Engineer: What surface of the target, a peptidase M15A C-terminal domain-containing protein from a marine sediment metagenome, does this nanobody cover?

Target: MSTKESINDFQISRNFNLREFISPDNDEVKIDYRLVVICERLRRELDTPIIVTSGYRTKAHNKRVGGSKNSYHIEGLAADMIAKGVSLRKLFIKATKIKGVGGLGWYQDSHIHIDLRKNRVYWIKLKNEPIKYFEHFVGAISYYSAKTIAKIIL

Starting nanobody: QVQLVESGGGSVQAGGSLRLSCAASGVTLSTYAMGWFRQAPGKQREFVAAIMKSGGSTYYADSVKGRFTITRDNAKNTMYLQMDSLKPEDTAVYYCNAVSSLRDRNAESYWGQGTQVTVSS

The two are predicted to dock like this:
């Protein structure tokens, strides 16, 4: 006899349900399991829930949210996230230490983006500023600090 | 009355194959996202494979990728799991699950009773 439940327990890993990676405009999902492994590692190492704020995106949804035409989200190769009770700075730093992370973006007061592109690249998106790209972690962190400390003083 | 009935389990030597079926009545499976899960004695239930509503995207646990294939036959209202290159580690009770909406935390879901798969060395 079949059992009916009112709980979506479609867990694809210890701490993540498949629904956390779907595009909000439909029930379809495309996700590379390496992203789930990275999310689990971040969850474990930061000892707090990782909230995926955007996973797979359909082309239509990607356009609506201003994503790039060739976004890794469209291929299920990217995730935007926050860590509950943990600063974006700490999440960004922890993510830089993970092998396999290619693109690593810090969006001020919003989220951290990771993707599985081949070569490591960093970027910072400050409010009302264009995205600035960096080849090295120190450059990205120094840029963020200089820009945000200056605003606090003013 | 909604029923999901798994079949096709049994015993097989390592390297062998089995095909599991999940036949549904009382629901139209084409409107559900579906998956296979398994549970070995003394272990937590783990995800095996999923297939989206319209016969779309499939997703596999890393441990079975390349060896298992999930499919759906909407005309027969049945989901399948083809299991090739079986290993003793695949020994478990296999369950099918159908969920009316993946995005809804409280979505209606149904579980079958399970079918035993035993893989011997």
């Amino acid at each position: 006899m079949s059992t009916k439940e009112s709980i979506n327990d479609f867990q694809i890993s210890r701490n993540f349900n498949l629904r956390e990676f779907i595009s909000p405009d439909n029930d379809e999902v495309k996700i590379d399991y390496r992203l789930v492994v990275i999310c689990e590692r971040l969850r474990r190492e930061l000892d707090t829930p990782i909230i995926v704020t955007s996973g797979y995106r359909t082309k239509a949804h990607n356009k609506r949210v201003g994503g790039s035409k060739n976004s890794y989200h469209i291929e299920g190769l990217a995730a935007d996230m926050i860590a509950k009770g943990v600063s974006l700075r700490k999440l960004f730093i922890k993510a830089t230490k993970i092998k396999g992370v290619g693109g690593l973006g810090w969006y001020q007061d919003s989220h951290i983006h990771i993707d599985l592109r081949k070569n490591r690249v960093y970027w910072i998106k400050l409010k009302n500023e264009p995205i600035k790209y960096f080849e090295h972690f120190v450059g990205a962190i120094s840029y963020y600090s200089a820009k945000t400390i200056a605003k606090i003083i003013l | 009355q909604v029923q999901l009935v798994e079949s096709g389990g049994g015993s097989v030597q390592a390297g062998g194959s089995l095909r599991l079926s999940c036949a549904a009545s009382g629901v139209t499976l084409s409107t559900y996202a579906m998956g296979w899960f398994r549970q070995a004695p003394g272990k937590q239930r783990e995800f095996v494979a999923a297939i989206m509503k319209s016969g779309g995207s499939t997703y596999y646990a890393d441990s079975v990728k390349g060896r298992f294939t999930i499919t759906r036959d909407n005309a027969k209202n049945t989901m399948y799991l083809q299991m090739d290159s079986l290993k003793p580690e695949d020994t478990a009770v296999y369950y099918c699950n159908a969920v009316s909406s993946l995005r809804d935390r409280n979505a209606e879901s149904y579980w079958g009773q399970g079918t035993q798969v035993t893989v011997s060395s």

Analyst: It covers the target's N-terminal stretch, a hydrophobic patch around F10, I12 and L18, and the acidic loop around D27. Numbering is sequential along each chain, with no antibody scheme. Every structure and effect on binding here is computed, not measured. Each mutant is made from the best design so far, the baseline.

Engineer: Binder M52 rests against target V29, and binder S109 pairs backbones with target E5. Does M52->F/S109->N undermine what the baseline does well?

Analyst: Yes, it is predicted to, so the baseline stays. F52 adds target L18, and N109 keeps its pairing while bonding to target I7's backbone. However, binder D104 and W111 lose contacts with target N8 and D9, which may outweigh those gains.

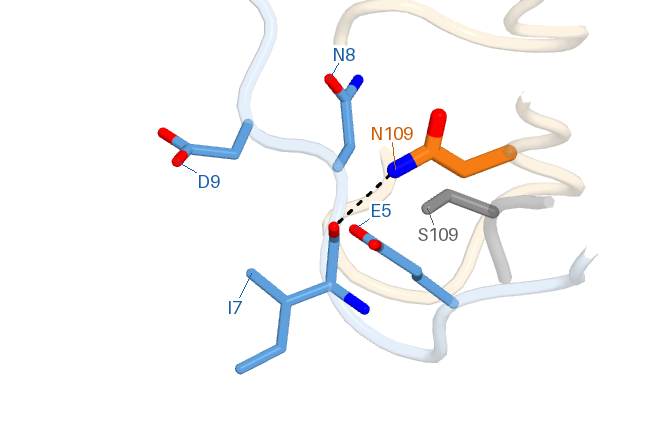
S109->N beside target E5, I7, N8 and D9, with the old side chain gray, the new one orange and target residues blue. These views use one predicted model apiece and draw its polar contacts as dashes; a bond that most other predictions lack is treated as absent in the text.

Engineer: In CDR3, S101 grazes target N8 and D27, while R105 pairs backbones with N8 and lies against target R19. After S101->T/R105->K, is binding more or less avid?

Analyst: Far less avid, by prediction. No reliable pose emerges, so contacts cannot explain why such conservative edits cost so much.

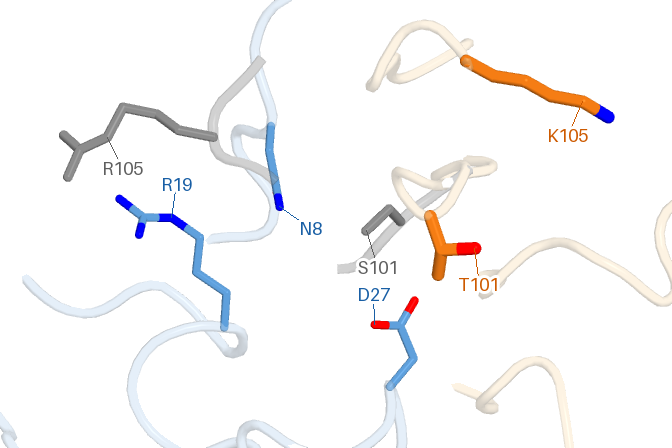
S101->T/R105->K overlaid on the baseline pose, near target N8, R19 and D27.

Engineer: In CDR2, S57 skims target E28 and V29, and Y59 leans on target L18 and I31. How do you rate S57->E/Y59->A?

Analyst: Very harmful to predicted binding, with the nanobody's placement uncertain. A glutamate near acidic target E28 may be repelled, but neither edit is isolated.

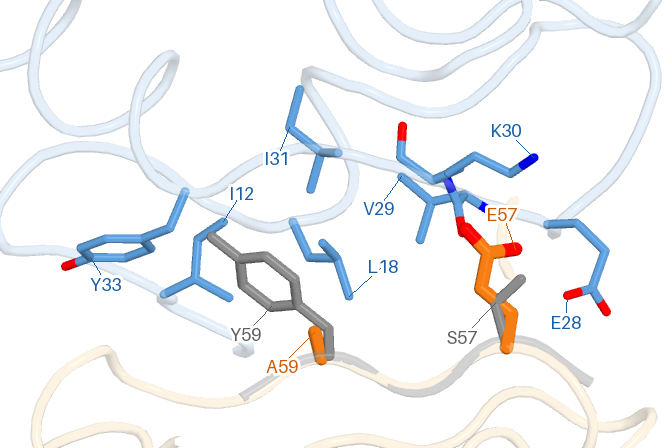
S57->E/Y59->A overlaid on the baseline pose, near target L18, E28, V29 and I31.

Engineer: Binder D104 hydrogen-bonds through its backbone to target N8, and S109 has its pairing with target E5. How would D104->S/S109->P fare?

Analyst: Likely worse than the baseline. S104 keeps the bond. P109 touches target I7 but loses the pairing, and binder Q113 leaves target M1. Proline lacks a backbone NH, which plausibly makes it a poor partner for a strand.

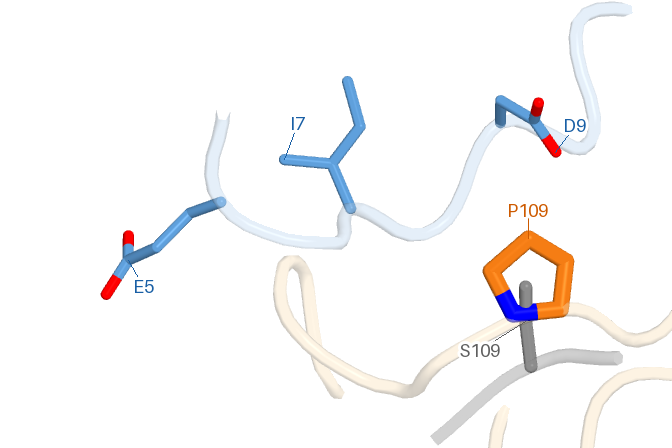
S109->P beside target E5, I7 and D9.

Engineer: CDR1's G35 just reaches target F10. CDR3's L102 nestles against target F10 and L18, its backbone bonding to N8. Does G35->S/L102->W undermine the baseline?

Analyst: Yes, severely in the prediction, which finds no dependable pose. Both residues grow beside target F10, so crowding is a reasonable guess.

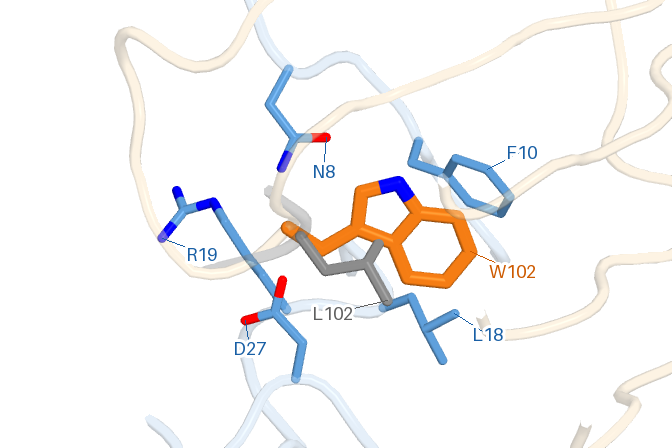
L102->W overlaid on the baseline pose, near target N8, F10 and L18.

Engineer: Binder R105 contacts target N8 and R19, and binder A107 brushes target E5 through N8. Does R105->N/A107->T bind more or less avidly?

Analyst: Much less avidly, the prediction suggests, and without a clear placement. Removing a positive charge beside target R19 sounds helpful, but either edit might disturb CDR3's shape.

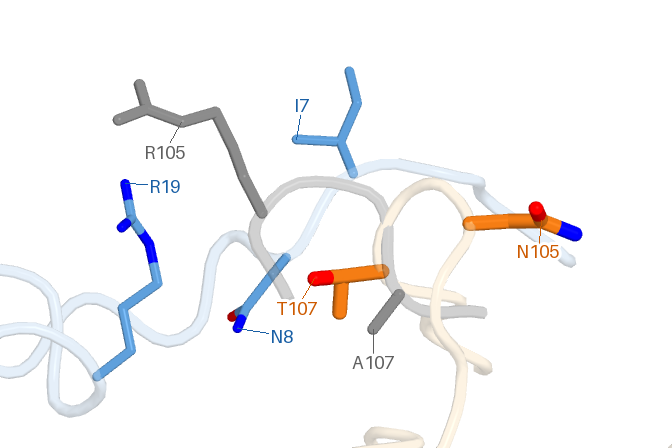
R105->N/A107->T overlaid on the baseline pose, near target I7, N8 and R19.

Engineer: Binder S101 sits lightly by target N8 and D27, while S109 pairs with target E5. Rate S101->Y/S109->T.

Analyst: Most likely very harmful. There is no trustworthy pose to inspect, though a tyrosine ring may be too large for the serine's space.

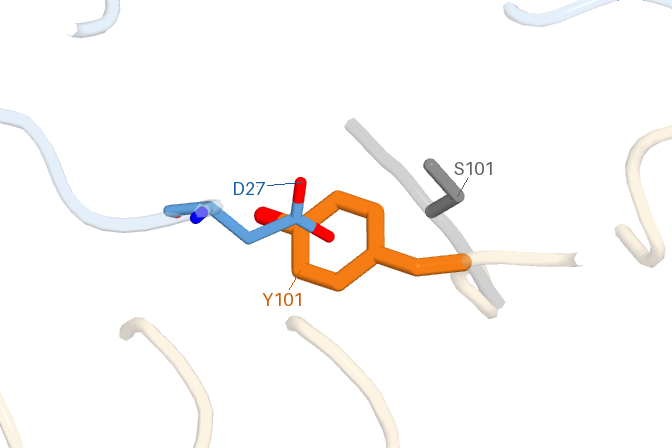
S101->Y overlaid on the baseline pose, near target D27.

Engineer: Binder M52 touches target V29, and S101 only skirts target N8 and D27. Were the binder to carry M52->Y/S101->L, how would it fare?

Analyst: Likely far worse than the baseline, which is still the starting design. The pose is unresolved. Added bulk at 101 is again a suspect, though the aromatic at 52 could contribute.

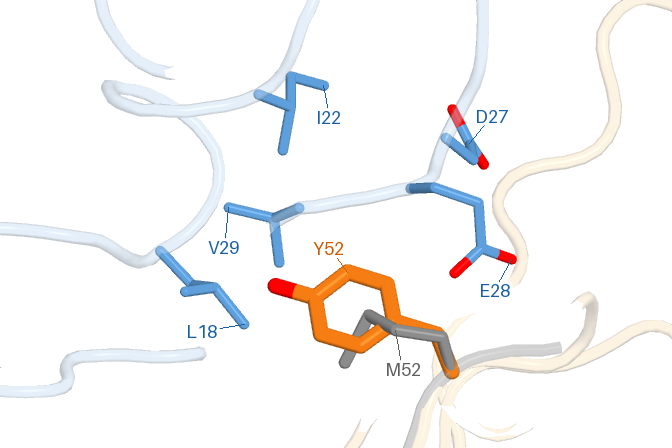
M52->Y overlaid on the baseline pose, near target L18, I22 and V29.

Engineer: In CDR3, E108 forms a salt bridge with target K4, and Y110 lies against that lysine. Does E108->K/Y110->T undermine the baseline?

Analyst: No, it is predicted to build on it, and both edits enter the baseline. K108 forms a salt bridge with target E5, while T110 hardly makes contact. Binder M52 gains target L18, and Q113 loses target M1. The adjacent opposite charges of target K4 and E5 seem to let position 108 switch partners, though either edit could drive the gain.

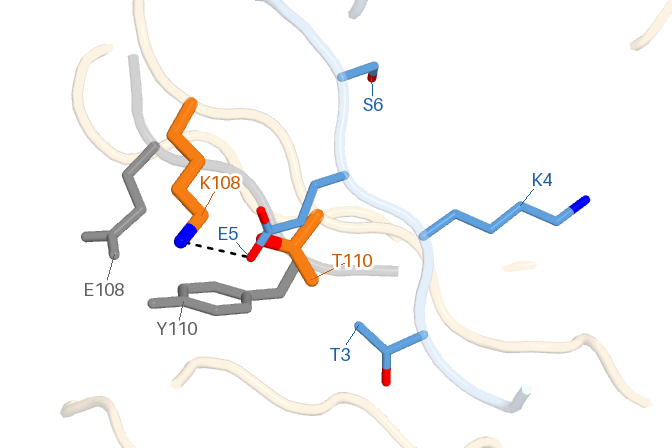
E108->K/Y110->T beside target T3, K4, E5 and S6.

Engineer: Binder Y59 now covers target I12, L18 and I31, and binder N97 grazes target D9 and F10. After Y59->E/N97->R, is binding more or less avid?

Analyst: It is expected to be far less avid, with no convincing pose. Both edits put charges beside hydrophobic target residues, where shedding water could be costly.

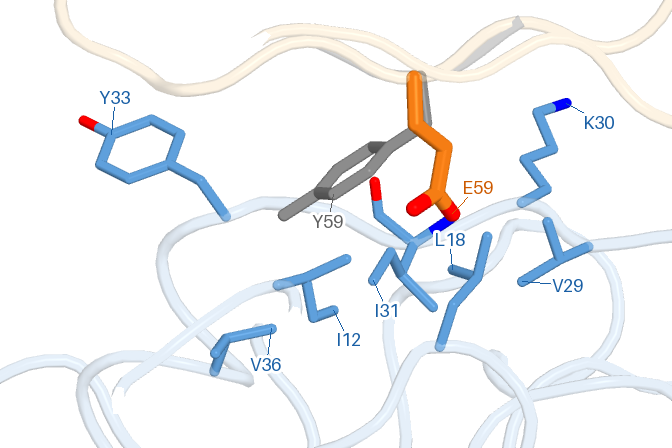
Y59->E overlaid on the baseline pose, near target I12, L18 and I31.

Engineer: Binder S57 now hydrogen-bonds to target E28 and V29, and Y59 covers that same hydrophobic trio. How do you rate S57->A/Y59->G?

Analyst: Beneficial, most likely, and both edits carry forward. A57 has no lasting contact, G59 scarcely reaches target I31, and binder M52 loses target L18. But binder F47 gains target Y33, S54 bonds to target E28, and T58 meets target V29, so CDR2 may be resettling. Since the mutant with alanine at 59 fares badly, simply removing the ring is not a sufficient explanation. Glycine's flexibility or the partner edit at 57 may matter.

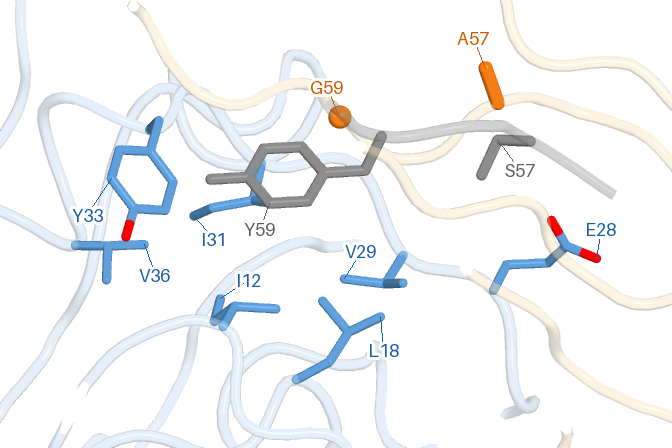
S57->A/Y59->G beside target E28, V29, I31 and Y33.

Engineer: Binder G35 lies at the edge of target F10, and R105 rests against the like-charged target R19. How would G35->A/R105->P fare?

Analyst: Likely far worse than the baseline. P105 still touches R19, and A35 now presses on F10, but binder F47 loses F10. The added methyl may displace a better aromatic contact, or proline may strain CDR3.

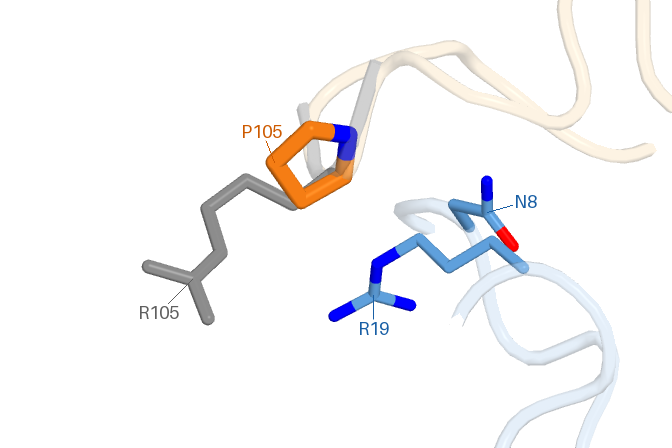
R105->P beside target N8 and R19.

Engineer: Binder N106 brushes target I7. S109 now pairs backbones with target S6 and hydrogen-bonds to target D9. Does N106->D/S109->P undermine the baseline?

Analyst: Yes, badly, by prediction. D106 stays peripheral, and P109 touches target I7 and D9 without either bond. Binder A107 and V99 lose contacts with target N8, and F47 loses target F10. Proline plausibly loosens the backbone pairing along this stretch.

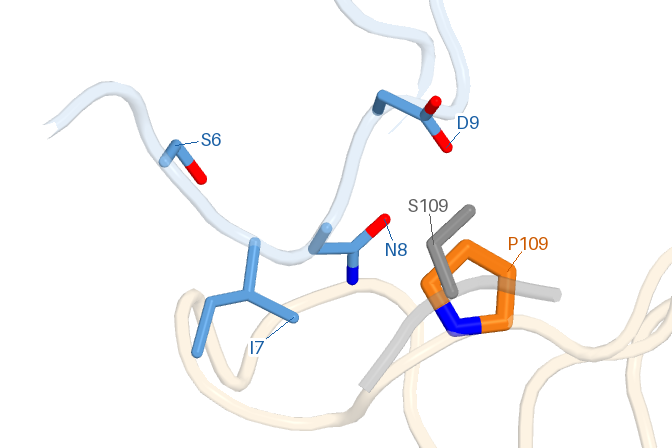
S109->P beside target S6, I7, N8 and D9.

Engineer: Binder S101 now bonds through its backbone to target N8, and T110 skims target K4 and E5. Does S101->E/T110->S bind more or less avidly?

Analyst: Far less avidly in the model, with no settled pose. Target D27 might repel the glutamate, but limited room better fits all the replacements at 101, since each is larger than serine.

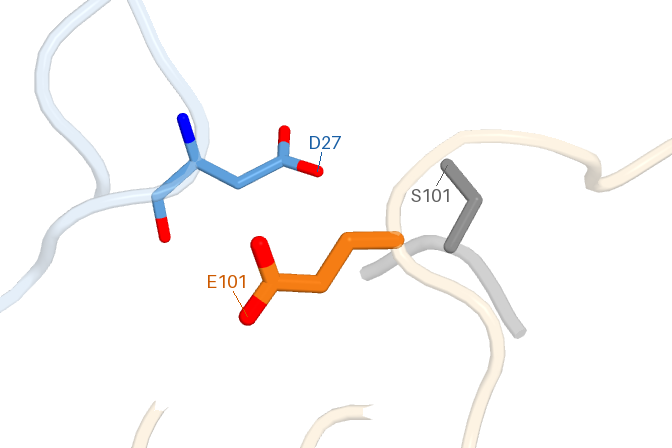
S101->E overlaid on the baseline pose, near target D27.

Engineer: Binder S54 hydrogen-bonds to target E28, and R105 lies against target R19. Rate S54->R/R105->I.

Analyst: Harmful, most likely. I105 keeps touching R19, but R54 finds no stable partner. Binder T58 loses target V29 and its backbone pairing with target I31. That loosening of CDR2 may outweigh new contacts from binder M52 and Q113 to target L18 and S2.

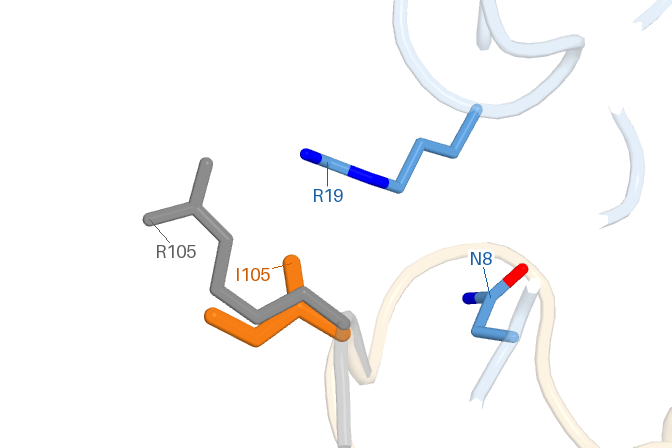
R105->I beside target N8 and R19.

Engineer: Which design comes out best overall?

Analyst: The one carrying S57->A/Y59->G/E108->K/Y110->T. It is predicted to bind far better than the start, with a confidently modelled interface.

Its sequence: QVQLVESGGGSVQAGGSLRLSCAASGVTLSTYAMGWFRQAPGKQREFVAAIMKSGGATGYADSVKGRFTITRDNAKNTMYLQMDSLKPEDTAVYYCNAVSSLRDRNAKSTWGQGTQVTVSS

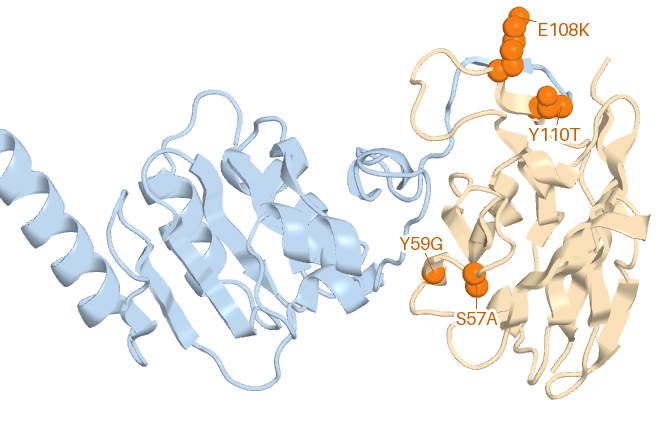
The whole final complex, with the target pale blue, the binder pale orange and side chains that differ from the start as orange spheres.

Engineer: What does this target want from a binder?

Analyst: The predictions favor hydrophobic side chains around target F10, supplied by binder F37, F47, A50, V99 and L102. Beside them, CDR3's backbone bonds to target N8, binder R103 bonds to the backbone around target P24, and binder S109 and W111 hydrogen-bond to target D9. They also favor lysine at binder 108 together with threonine at 110, and alanine at 57 together with glycine at 59, leaving S54 and T58 to engage target E28, V29 and I31.

They favor keeping binder G35 and S101 small, and retaining M52, S109 and even R105, despite its positive neighbor. They argue against proline at 109, extra bulk around target F10 and new charges beside the hydrophobic patch. Every mutant carries paired edits, so each preference at a single position remains an inference.